Side-chain changes in an antibody Fv against a DUF2969 protein

An aspartate on a helix of the target, a DUF2969 domain-containing protein from Lactobacillaceae, met both a tryptophan and an arginine of the starting antibody. The site also included hydrophobic helical residues and a strand with backbone available for hydrogen bonding.

Target sequence: MSKKDKSISVTLNETKVNDQTVTEVLIGKQIIGQVIQNGDRYEAEMMSDNQPFAHSKSFDESLQEVLSAYHLHKG

Starting antibody: VH: EVQLVQSGAEVKKPGESLKISCKGSGYTSINDWMGWVRQMPGKGLEWMGIILMGHNAIYYSPSFQGQVTISADKSITTAYLQWSSLKASDTAMYYCARSLKGRTKFYWGQGTLVTVSS VL: DIVMTQTPLSSPVTLGQPASISCRSSQSLVESTGDNQLSWLQQRPGQPPRLLIYDASNRFSGVPDRFSGSGAGTDFTLKISRVEAEDVGVYYCMQTKGLTSTFGGGTKVEIK

Structure prediction before any mutation:
Amino acid sequence: MSKKDKSISVTLNETKVNDQTVTEVLIGKQIIGQVIQNGDRYEAEMMSDNQPFAHSKSFDESLQEVLSAYHLHKG
Amino acid sequence: EVQLVQSGAEVKKPGESLKISCKGSGYTSINDWMGWVRQMPGKGLEWMGIILMGHNAIYYSPSFQGQVTISADKSITTAYLQWSSLKASDTAMYYCARSLKGRTKFYWGQGTLVTVSS
Amino acid sequence: DIVMTQTPLSSPVTLGQPASISCRSSQSLVESTGDNQLSWLQQRPGQPPRLLIYDASNRFSGVPDRFSGSGAGTDFTLKISRVEAEDVGVYYCMQTKGLTSTFGGGTKVEIK
């Protein structure tokens, strides 16, 4: 039985790319996904896919899409 | 009802490590955010960082990145703030703040006074 | 980061008289849901911050109705209709739009 799921930290980093706010989602130094603000919407994107798979008017919902997708594909 | 209880005051020497805690009442929901705020003596409030408890996802404010570690144990609804090597300039009151539904209504803990002196 | 500019820095008032505190943000605080991500906090001497107003104008539970918030976008106001002795303290605006929450510099309300 491993404690690594509870001790694995995901770090969030805000940056701007072409005047869009981008929130990067990282494990260590590796970006696993991101949330891109596009006007009044937020797009969720996994770095493994490099394309949006969800979007929402809510930043928190789009962030949770990335985090949930990571947990499902982890392993 | 939301309640936050922080660990007790600390008196430390420069170079020592420290981990302080903030325990919330009730369940940890997937939207449960816990923030940490510094207030230096006689100064205003400074946002240090925040953790989304359900996903252990941590954001650090730029001036605190690499200076502290934020962590959580969602099974006991507890967030932590850690220093690996305290400096005298870390002397301050530290507050935790919890929001249960997004980041809109923050409830505040009672504060933990950290004093670092030779 | 969203810069929060708060005025005045000090607001000495006579008991029973109104106080008005202004907060301006460097960016609109309207989220795409339509809510203004702006809170007002009270910090009495020696006490932790206390939530007064959320979403710019919604009074938090247990906060007296002499406290009211107004404004939208980048300009926000906290009013205390009749200042009481227990209202002495420092008031902060706080934006929560992104992950980078920021505070105004504070307004000290004191009895003159």
């Amino acid at each position: 039985m491993s404690k690594k799921d509870k001790s694995i930290s995901v770090t969030l980093n805000e940056t701007k790319v072409n005047d869009q706010t981008v929130t990067e989602v990282l494990i260590g130094k590796q970006i696993i996904g991101q949330v891109i603000q596009n006007g009044d919407r937020y797009e969720a994107e996994m770095m493994s896919d490099n394309q949006p798979f969800a979007h929402s008017k809510s930043f928190d919902e789009s962030l949770q899409e990335v985090l949930s997708a990571y947990h499902l594909h982890k392993g | 009802e939301v309640q936050l209880v922080q660990s007790g005051a600390e008196v430390k020497k420069p170079g020592e490590s420290l981990k302080i805690s903030c325990k919330g009442s009730g369940y940890t929901s997937i939207n449960d955010w816990m923030g940490w705020v510094r207030q230096m003596p006689g100064k205003g409030l400074e946002w240090m960082g925040i953790i989304l408890m359900g996903h252990n996802a941590i954001y650090y404010s730029p001036s605190f990145q690499g200076q502290v570690t934020i962590s959580a144990d969602k099974s006991i609804t507890t967030a932590y703030l850690q220093w690996s090597s305290l400096k005298a300039s870390d002397t301050a009151m530290y507050y935790c703040a919890r929001s249960l539904k997004g980041r809109t209504k923050f409830y505040w803990g009672q504060g933990t006074l950290v004093t670092v002196s030779s | 980061d969203i810069v929060m500019t708060q005025t005045p820095l000090s607001s000495p008032v006579t008991l029973g008289q109104p106080a008005s505190i202004s907060c301006r943000s460097s960016q609109s605080l309207v989220e795409s849901t339509g809510d203004n991500q702006l809170s007002w906090l009270q910090q009495r001497p020696g006490q932790p911050p206390r939530l007064l107003i959320y979403d710019a104008s919604n009074r938090f539970s247990g906060v007296p109705d002499r406290f009211s918030g107004s404004g939208a976008g980048t300009d926000f106001t906290l009013k205390i209709s009749r200042v009481e002795a227990e209202d002495v303290g420092v008031y902060y605006c706080m934006q929560t739009k992104g992950l980078t929450s920021t505070f105004g510099g504070g307004t000290k309300v004191e009895i003159k």

All structures and binding outcomes here were computed predictions, and none was measured in the lab. Numbering runs sequentially along each chain. Antibody residues are marked heavy or light, and residues without a chain name belong to the target.

At the start, that aspartate, Asp60, formed a salt bridge with heavy Arg103 and a hydrogen bond with heavy Trp33. The heavy CDR2 loop paired its backbone with Val10 and Leu12, while the light chain reached Tyr42, Lys57 and Phe59. Each candidate was compared with the parent sequence, meaning the best design up to that point.

1. Predicted binding after light Ser32→Gly was much stronger. In CDR1, the serine had rested against target Asp40 and Lys57 and hydrogen-bonded to their backbones. Glycine instead bonded to Lys57 backbone to backbone, and neighbouring light Glu31 settled against Tyr42. Removing the side chain probably let the loop fit more closely. The mutation was carried forward.

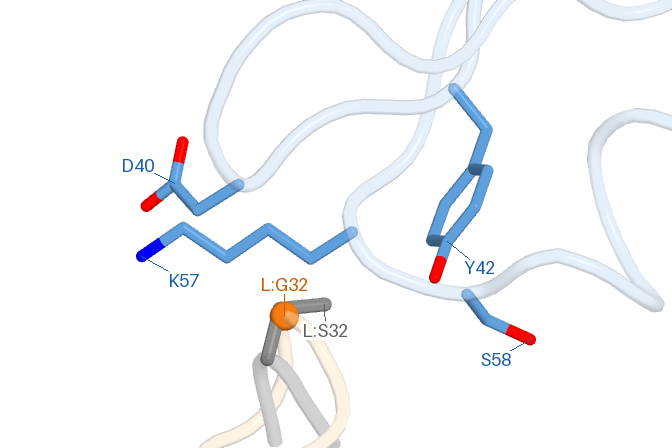
Light Ser32→Gly near Asp40, Tyr42, Lys57 and Ser58, with the old side chain gray, the new residue orange and target residues blue. These views use one predicted model apiece and draw its polar contacts as dashes; the description keeps to bonds found in a majority of the models.

2. Heavy Trp33→Lys with light Leu99→Gly was expected to weaken the complex greatly. The tryptophan had bonded to Asp60 and covered Leu63, while the leucine had lain against Leu12 and Phe59. The candidate could not be placed reliably on the target, so its contacts were unknown. Loss of hydrophobic surface on both chains was a plausible cause, and the parent sequence stayed.

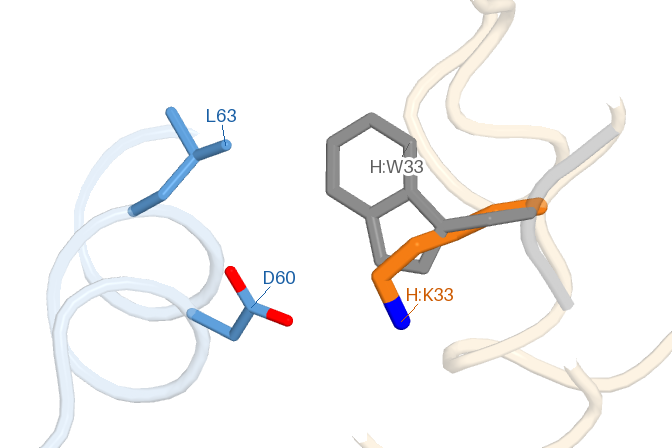
Heavy Trp33→Lys near target Asp60 and Leu63, with the candidate laid onto the parent's pose.

3. Light Lys97→Leu yielded a binder modelled to grip the target about as firmly as the parent sequence. Either side chain at this CDR3 position only grazed Tyr42, which may explain why removing the charge mattered little. Light Leu99 gained a backbone hydrogen bond to Glu14 without evident benefit, and the mutation was not kept.

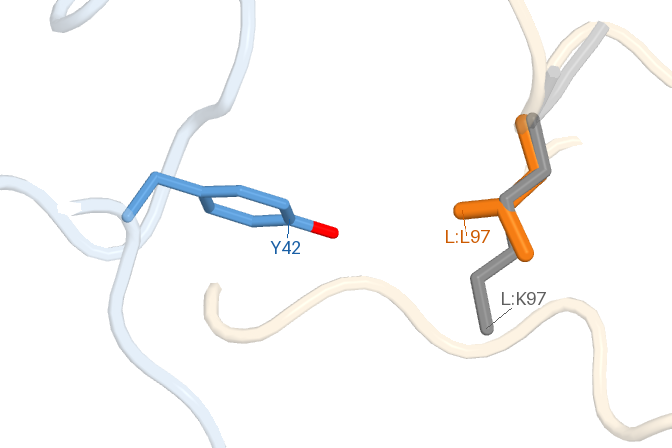
Light Lys97→Leu beside target Tyr42.

4. Under heavy Tyr59→Leu, computed binding was worse. The CDR2 tyrosine had leaned on Leu12, and leucine reached Val10 as well. Although nearby residues also gained contacts, heavy Trp33 lost its bond to Asp60 and its contact with Leu63, and heavy Ile30 lost its backbone bond to Gln64. The antibody seemed to have shifted at the expense of heavy CDR1, and tyrosine was retained.

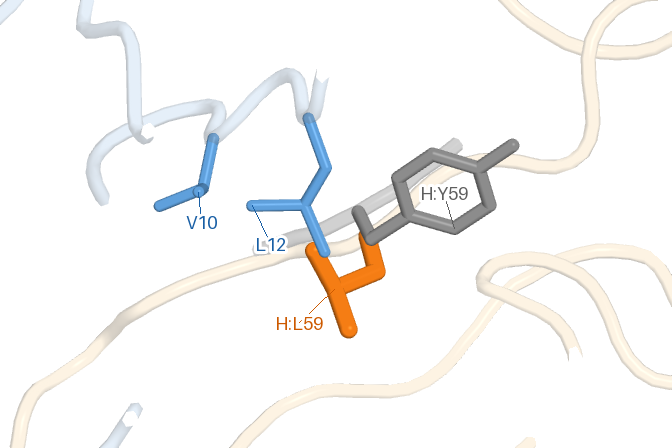
Heavy Tyr59→Leu near target Val10 and Leu12, with the parent laid onto the candidate's pose.

5. Between the parent sequence and the candidate with heavy Ile58→Leu and light Gly98→Phe, the better predicted binder was the parent. Heavy position 58 kept its backbone pairing with Val10 and Leu12. The phenylalanine touched Thr21, where glycine had made no lasting contact, but heavy Ala57 parted from Leu67. These small changes did not clearly explain the decline, and neither mutation was kept.

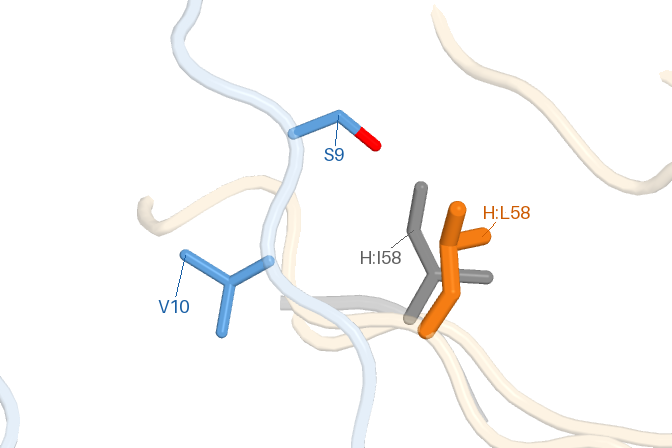
Heavy Ile58→Leu alongside target Ser9 and Val10.

6. After light Gly98→Arg and light Thr100→Ser, predicted binding was much stronger. Neither CDR3 position had engaged the target consistently before. Now the arginine lay against Thr21 and hydrogen-bonded to it, while the serine bonded to Glu14. Heavy Tyr59 and light Leu99 also gained contact with Glu14. Hydrogen-bond donors appeared to suit these polar strand residues, though the contribution of each mutation could not be separated. Both entered the parent sequence.

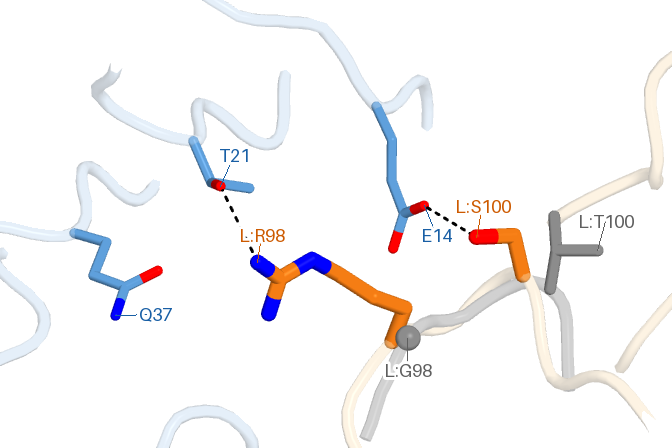
Light Gly98→Arg and light Thr100→Ser with target Glu14, Thr21 and Gln37.

7. Light Gly32→Tyr with light Ser100→Asn was expected to weaken the complex severely. Tyrosine rested on Lys57 without the backbone bond that glycine had made, and asparagine only brushed Glu14, to which serine had bonded. Light Glu31 also lost its bond to the Phe59 backbone, and light Thr33 left Lys57. The ring may have displaced light CDR1, but either mutation could have been costly. Both were dropped.

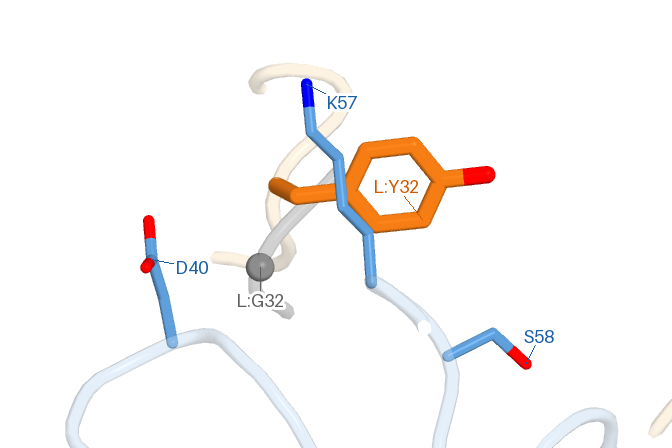
Light Gly32→Tyr near target Asp40, Lys57 and Ser58.

8. Heavy Arg103→Trp yielded a binder predicted to grip far less firmly than the parent sequence. The CDR3 arginine had held Asp60 through a salt bridge and a backbone hydrogen bond. No dependable arrangement of the complex emerged with tryptophan. Because this mutation came alone, it suggested that the aspartate needed a flexible, positive partner that a bulky neutral ring could not replace. Arginine stayed.

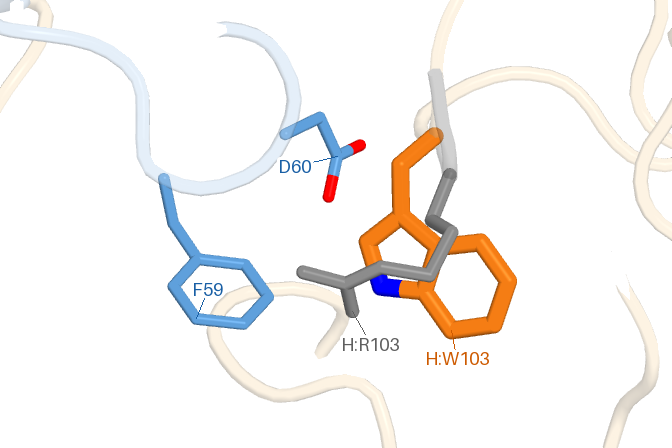
Heavy Arg103→Trp near target Phe59 and Asp60, with the candidate superimposed on the parent's pose.

9. Under heavy His55→Tyr and heavy Ala57→Leu, modelled binding was far worse. The CDR2 histidine had hydrogen-bonded to helical Gln64 and His71, whereas tyrosine bonded only to Gln64. Leucine added Thr11 and Leu63 to the alanine's contacts with Val10, Leu12 and Leu67, but heavy Asn56 lost its bond to the Ile8 backbone. Extra bulk may have crowded the space between strand and helix, and the pair was set aside.

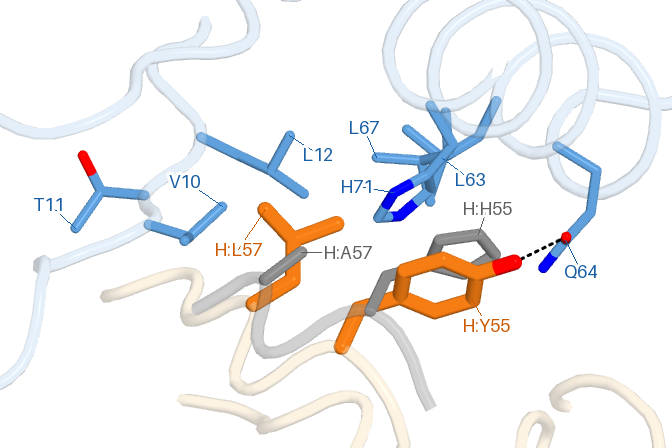
Heavy His55→Tyr and heavy Ala57→Leu among target Val10, Leu12, Gln64, Leu67 and His71.

10. Of the parent sequence and the candidate carrying heavy His55→Tyr and light Gly32→His, the parent was predicted to bind better. Tyrosine stayed against Leu67 but bonded to neither Gln64 nor His71. The new light-chain histidine spread over Gln37, Asp40, Arg41, Tyr42 and Lys57, giving up the backbone bond to Lys57. Broader contact apparently did not repay the lost hydrogen bonds, and the parent stood.

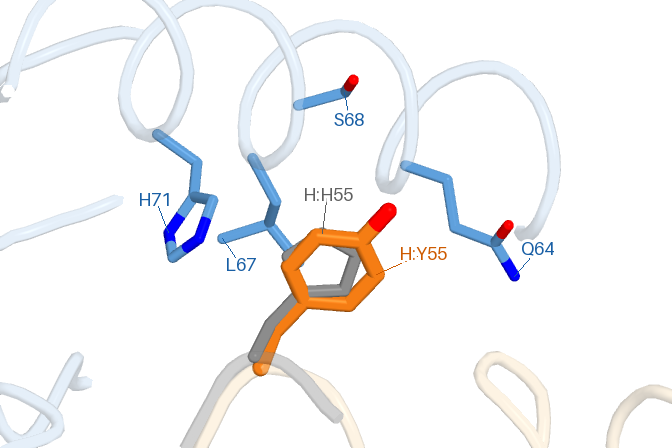
Heavy His55→Tyr facing target Gln64, Leu67, Ser68 and His71.

11. Binding after heavy Tyr59→Lys and light Leu99→Ile was computed to be much weaker. Lysine kept the tyrosine's contact with Leu12 but traded Glu14 for Asn13, while isoleucine retained the leucine's partners. Elsewhere, hydrogen bonds disappeared between heavy His55 and Gln64, light Gly32 and Lys57, and light Ser100 and Glu14. This suggested a wider disturbance that could not be assigned to either mutation, and neither was kept.

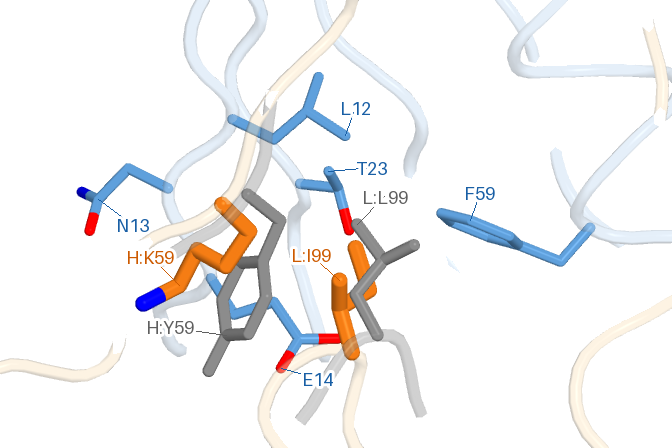
Heavy Tyr59→Lys and light Leu99→Ile with target Leu12, Asn13, Glu14, Thr23 and Phe59.

12. Light Glu31→Leu was expected to weaken the complex sharply. The CDR1 glutamate had lain against Tyr42 and accepted a hydrogen bond from the Phe59 backbone. Leucine found no stable contact, and heavy His55 lost its bond to Gln64. This spot probably called for a polar acceptor, which a hydrocarbon side chain cannot supply. Glutamate was retained.

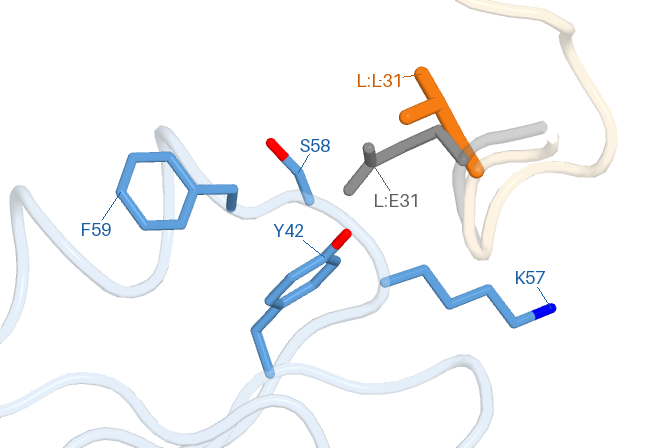
Light Glu31→Leu near target Tyr42, Lys57, Ser58 and Phe59.

13. Heavy His55→Tyr with heavy Tyr59→Arg yielded a binder modelled to grip less firmly than the parent sequence. The new tyrosine touched Leu67 and Ser68 but lacked the histidine's hydrogen bonds. Arginine bonded to the Leu12 backbone yet left Glu14, as did light Leu99 and light Ser100. Losses on both helix and strand may have outweighed the new bond, so the parent sequence remained.

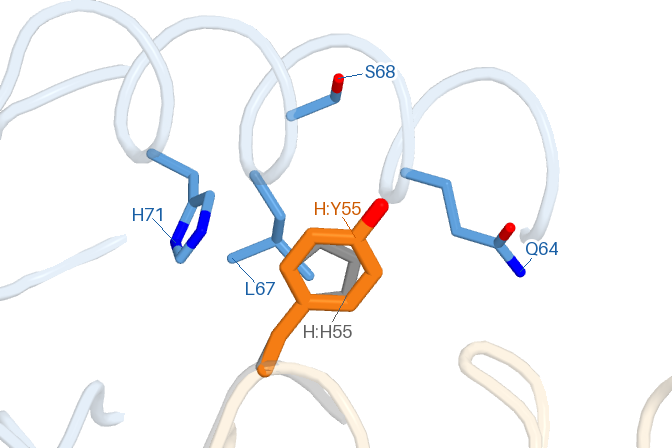
Heavy His55→Tyr beside target Gln64, Leu67, Ser68 and His71.

14. Under heavy Ala57→Val and light Arg98→Tyr, predicted binding was far worse. Valine met the same hydrophobic residues as alanine, and tyrosine touched Thr21 without the arginine's hydrogen bond. Heavy His55, light Glu31 and light Gly32 also lost hydrogen bonds. Crowding by the branched valine, removal of the arginine or both could have been responsible. Neither mutation was carried forward.

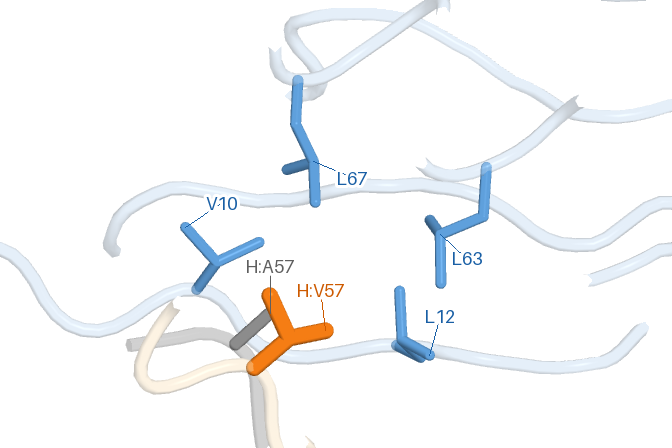
Heavy Ala57→Val among target Val10, Leu12, Leu63 and Leu67.

15. Between the parent sequence and the candidate with heavy Tyr59→Ser and heavy Gly102→Arg, the better computed binder was the parent. Serine scarcely reached Leu12, where tyrosine had covered both Leu12 and Glu14. The CDR3 arginine only skimmed Ser58 and Asp60, adding little to the glycine's marginal contact. The bonds from heavy His55 to Gln64 and light Ser100 to Glu14 were also lost. Uncovering the strand was a plausible cost, and both mutations were dropped.

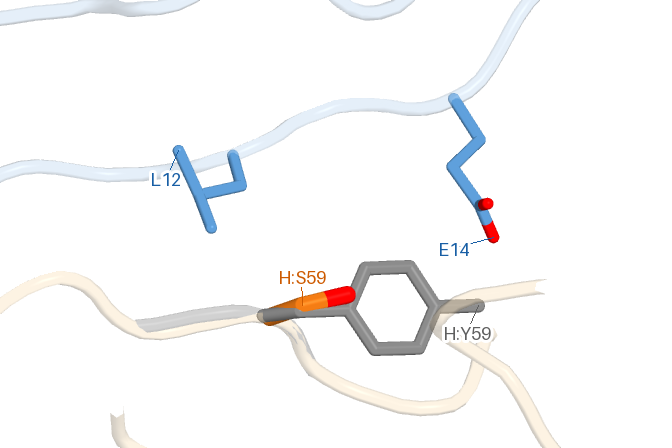
Heavy Tyr59→Ser next to target Leu12 and Glu14.

16. After light Val30→Leu and light Gln37→Arg, predicted binding was stronger. These CDR1 positions had made no persistent contact, and even now leucine only grazed Asp40 and arginine only brushed Ser58. Light Gly32 gained a backbone bond with Asp40, although some packing against Leu67 and Glu14 was lost. The direct contacts explained little, so the benefit may have come from a change in loop shape. Both mutations joined the parent sequence.

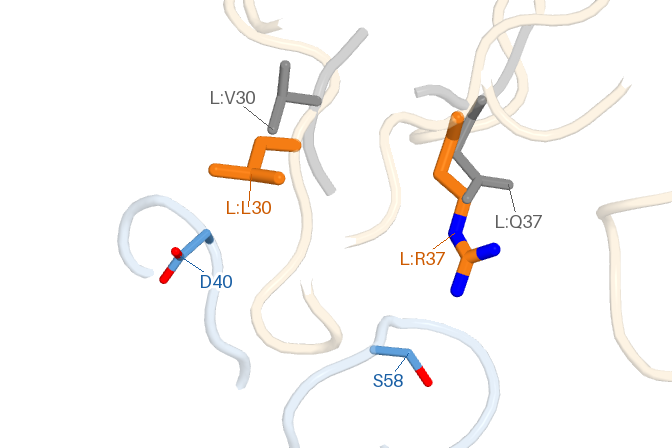
Light Val30→Leu and light Gln37→Arg near target Asp40 and Ser58.

17. Heavy Ile58→Lys with light Leu99→Phe was expected to weaken the complex greatly. Lysine preserved the backbone pairing with the strand. Phenylalanine extended beyond Leu12 and Phe59 to touch Glu14 and Thr23, but lacked the leucine's backbone bond to Glu14. Light Arg98 gained a salt bridge with Glu14, while light Glu31 left Tyr42 and light Gly32 lost its bond to Asp40. The larger ring may have unsettled the light chain, though its effect was not isolated. Neither mutation was kept.

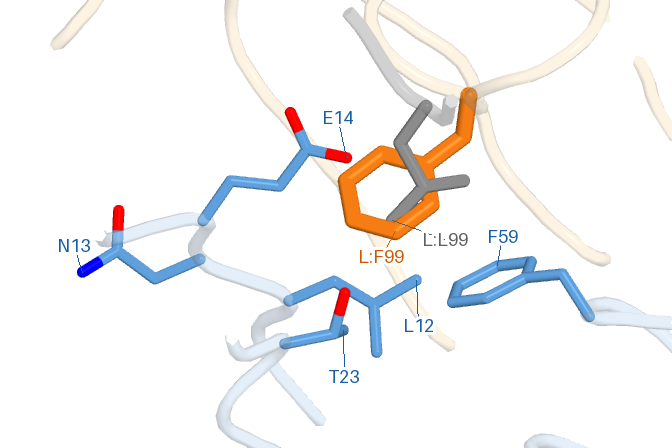
Light Leu99→Phe among target Leu12, Asn13, Glu14, Thr23 and Phe59.

The best design overall was candidate 16, which carried Val30→Leu, Ser32→Gly, Gln37→Arg, Gly98→Arg and Thr100→Ser, all in the light chain. It was predicted to bind far better than the starting antibody, and its interface was modelled with confidence.

Final sequence: VH: EVQLVQSGAEVKKPGESLKISCKGSGYTSINDWMGWVRQMPGKGLEWMGIILMGHNAIYYSPSFQGQVTISADKSITTAYLQWSSLKASDTAMYYCARSLKGRTKFYWGQGTLVTVSS VL: DIVMTQTPLSSPVTLGQPASISCRSSQSLLEGTGDNRLSWLQQRPGQPPRLLIYDASNRFSGVPDRFSGSGAGTDFTLKISRVEAEDVGVYYCMQTKRLSSTFGGGTKVEIK

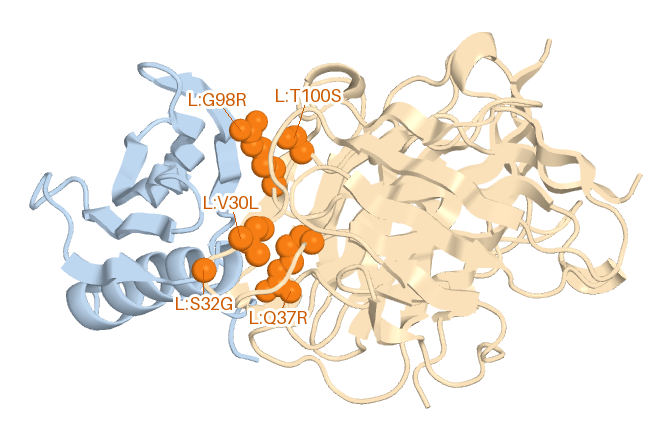
The whole final complex, with the target pale blue, the antibody pale orange and side chains that differ from the start shown as orange spheres.

On the target's helical surface, the predictions favored arginine at heavy 103 opposite Asp60, a preference supported by a single mutation. They also favored tryptophan at heavy 33 against Leu63 and a hydrogen-bonding histidine at heavy 55 beside Gln64, though these were changed only in pairs. Along the strand, the favored designs paired the backbones of heavy 56 and 58 with the target, kept a small alanine at heavy 57 and laid tyrosine at heavy 59 over Leu12.

In the light chain, the predictions favored glutamate at 31 as a hydrogen-bond acceptor and glycine at 32 for close backbone contact, each supported by a single mutation. Paired changes favored the donors arginine at light 98 and serine at light 100 near Thr21 and Glu14, with leucine between them against Leu12 and Phe59. Leucine at light 30 with arginine at light 37 helped from the periphery.

The changes to avoid, by these predictions, were replacing the charged anchors with hydrophobic residues and adding bulk where the loops already lay close to the target. Several larger side chains touched more of the target in candidates with weaker predicted binding, and each of those candidates had given up existing hydrogen bonds.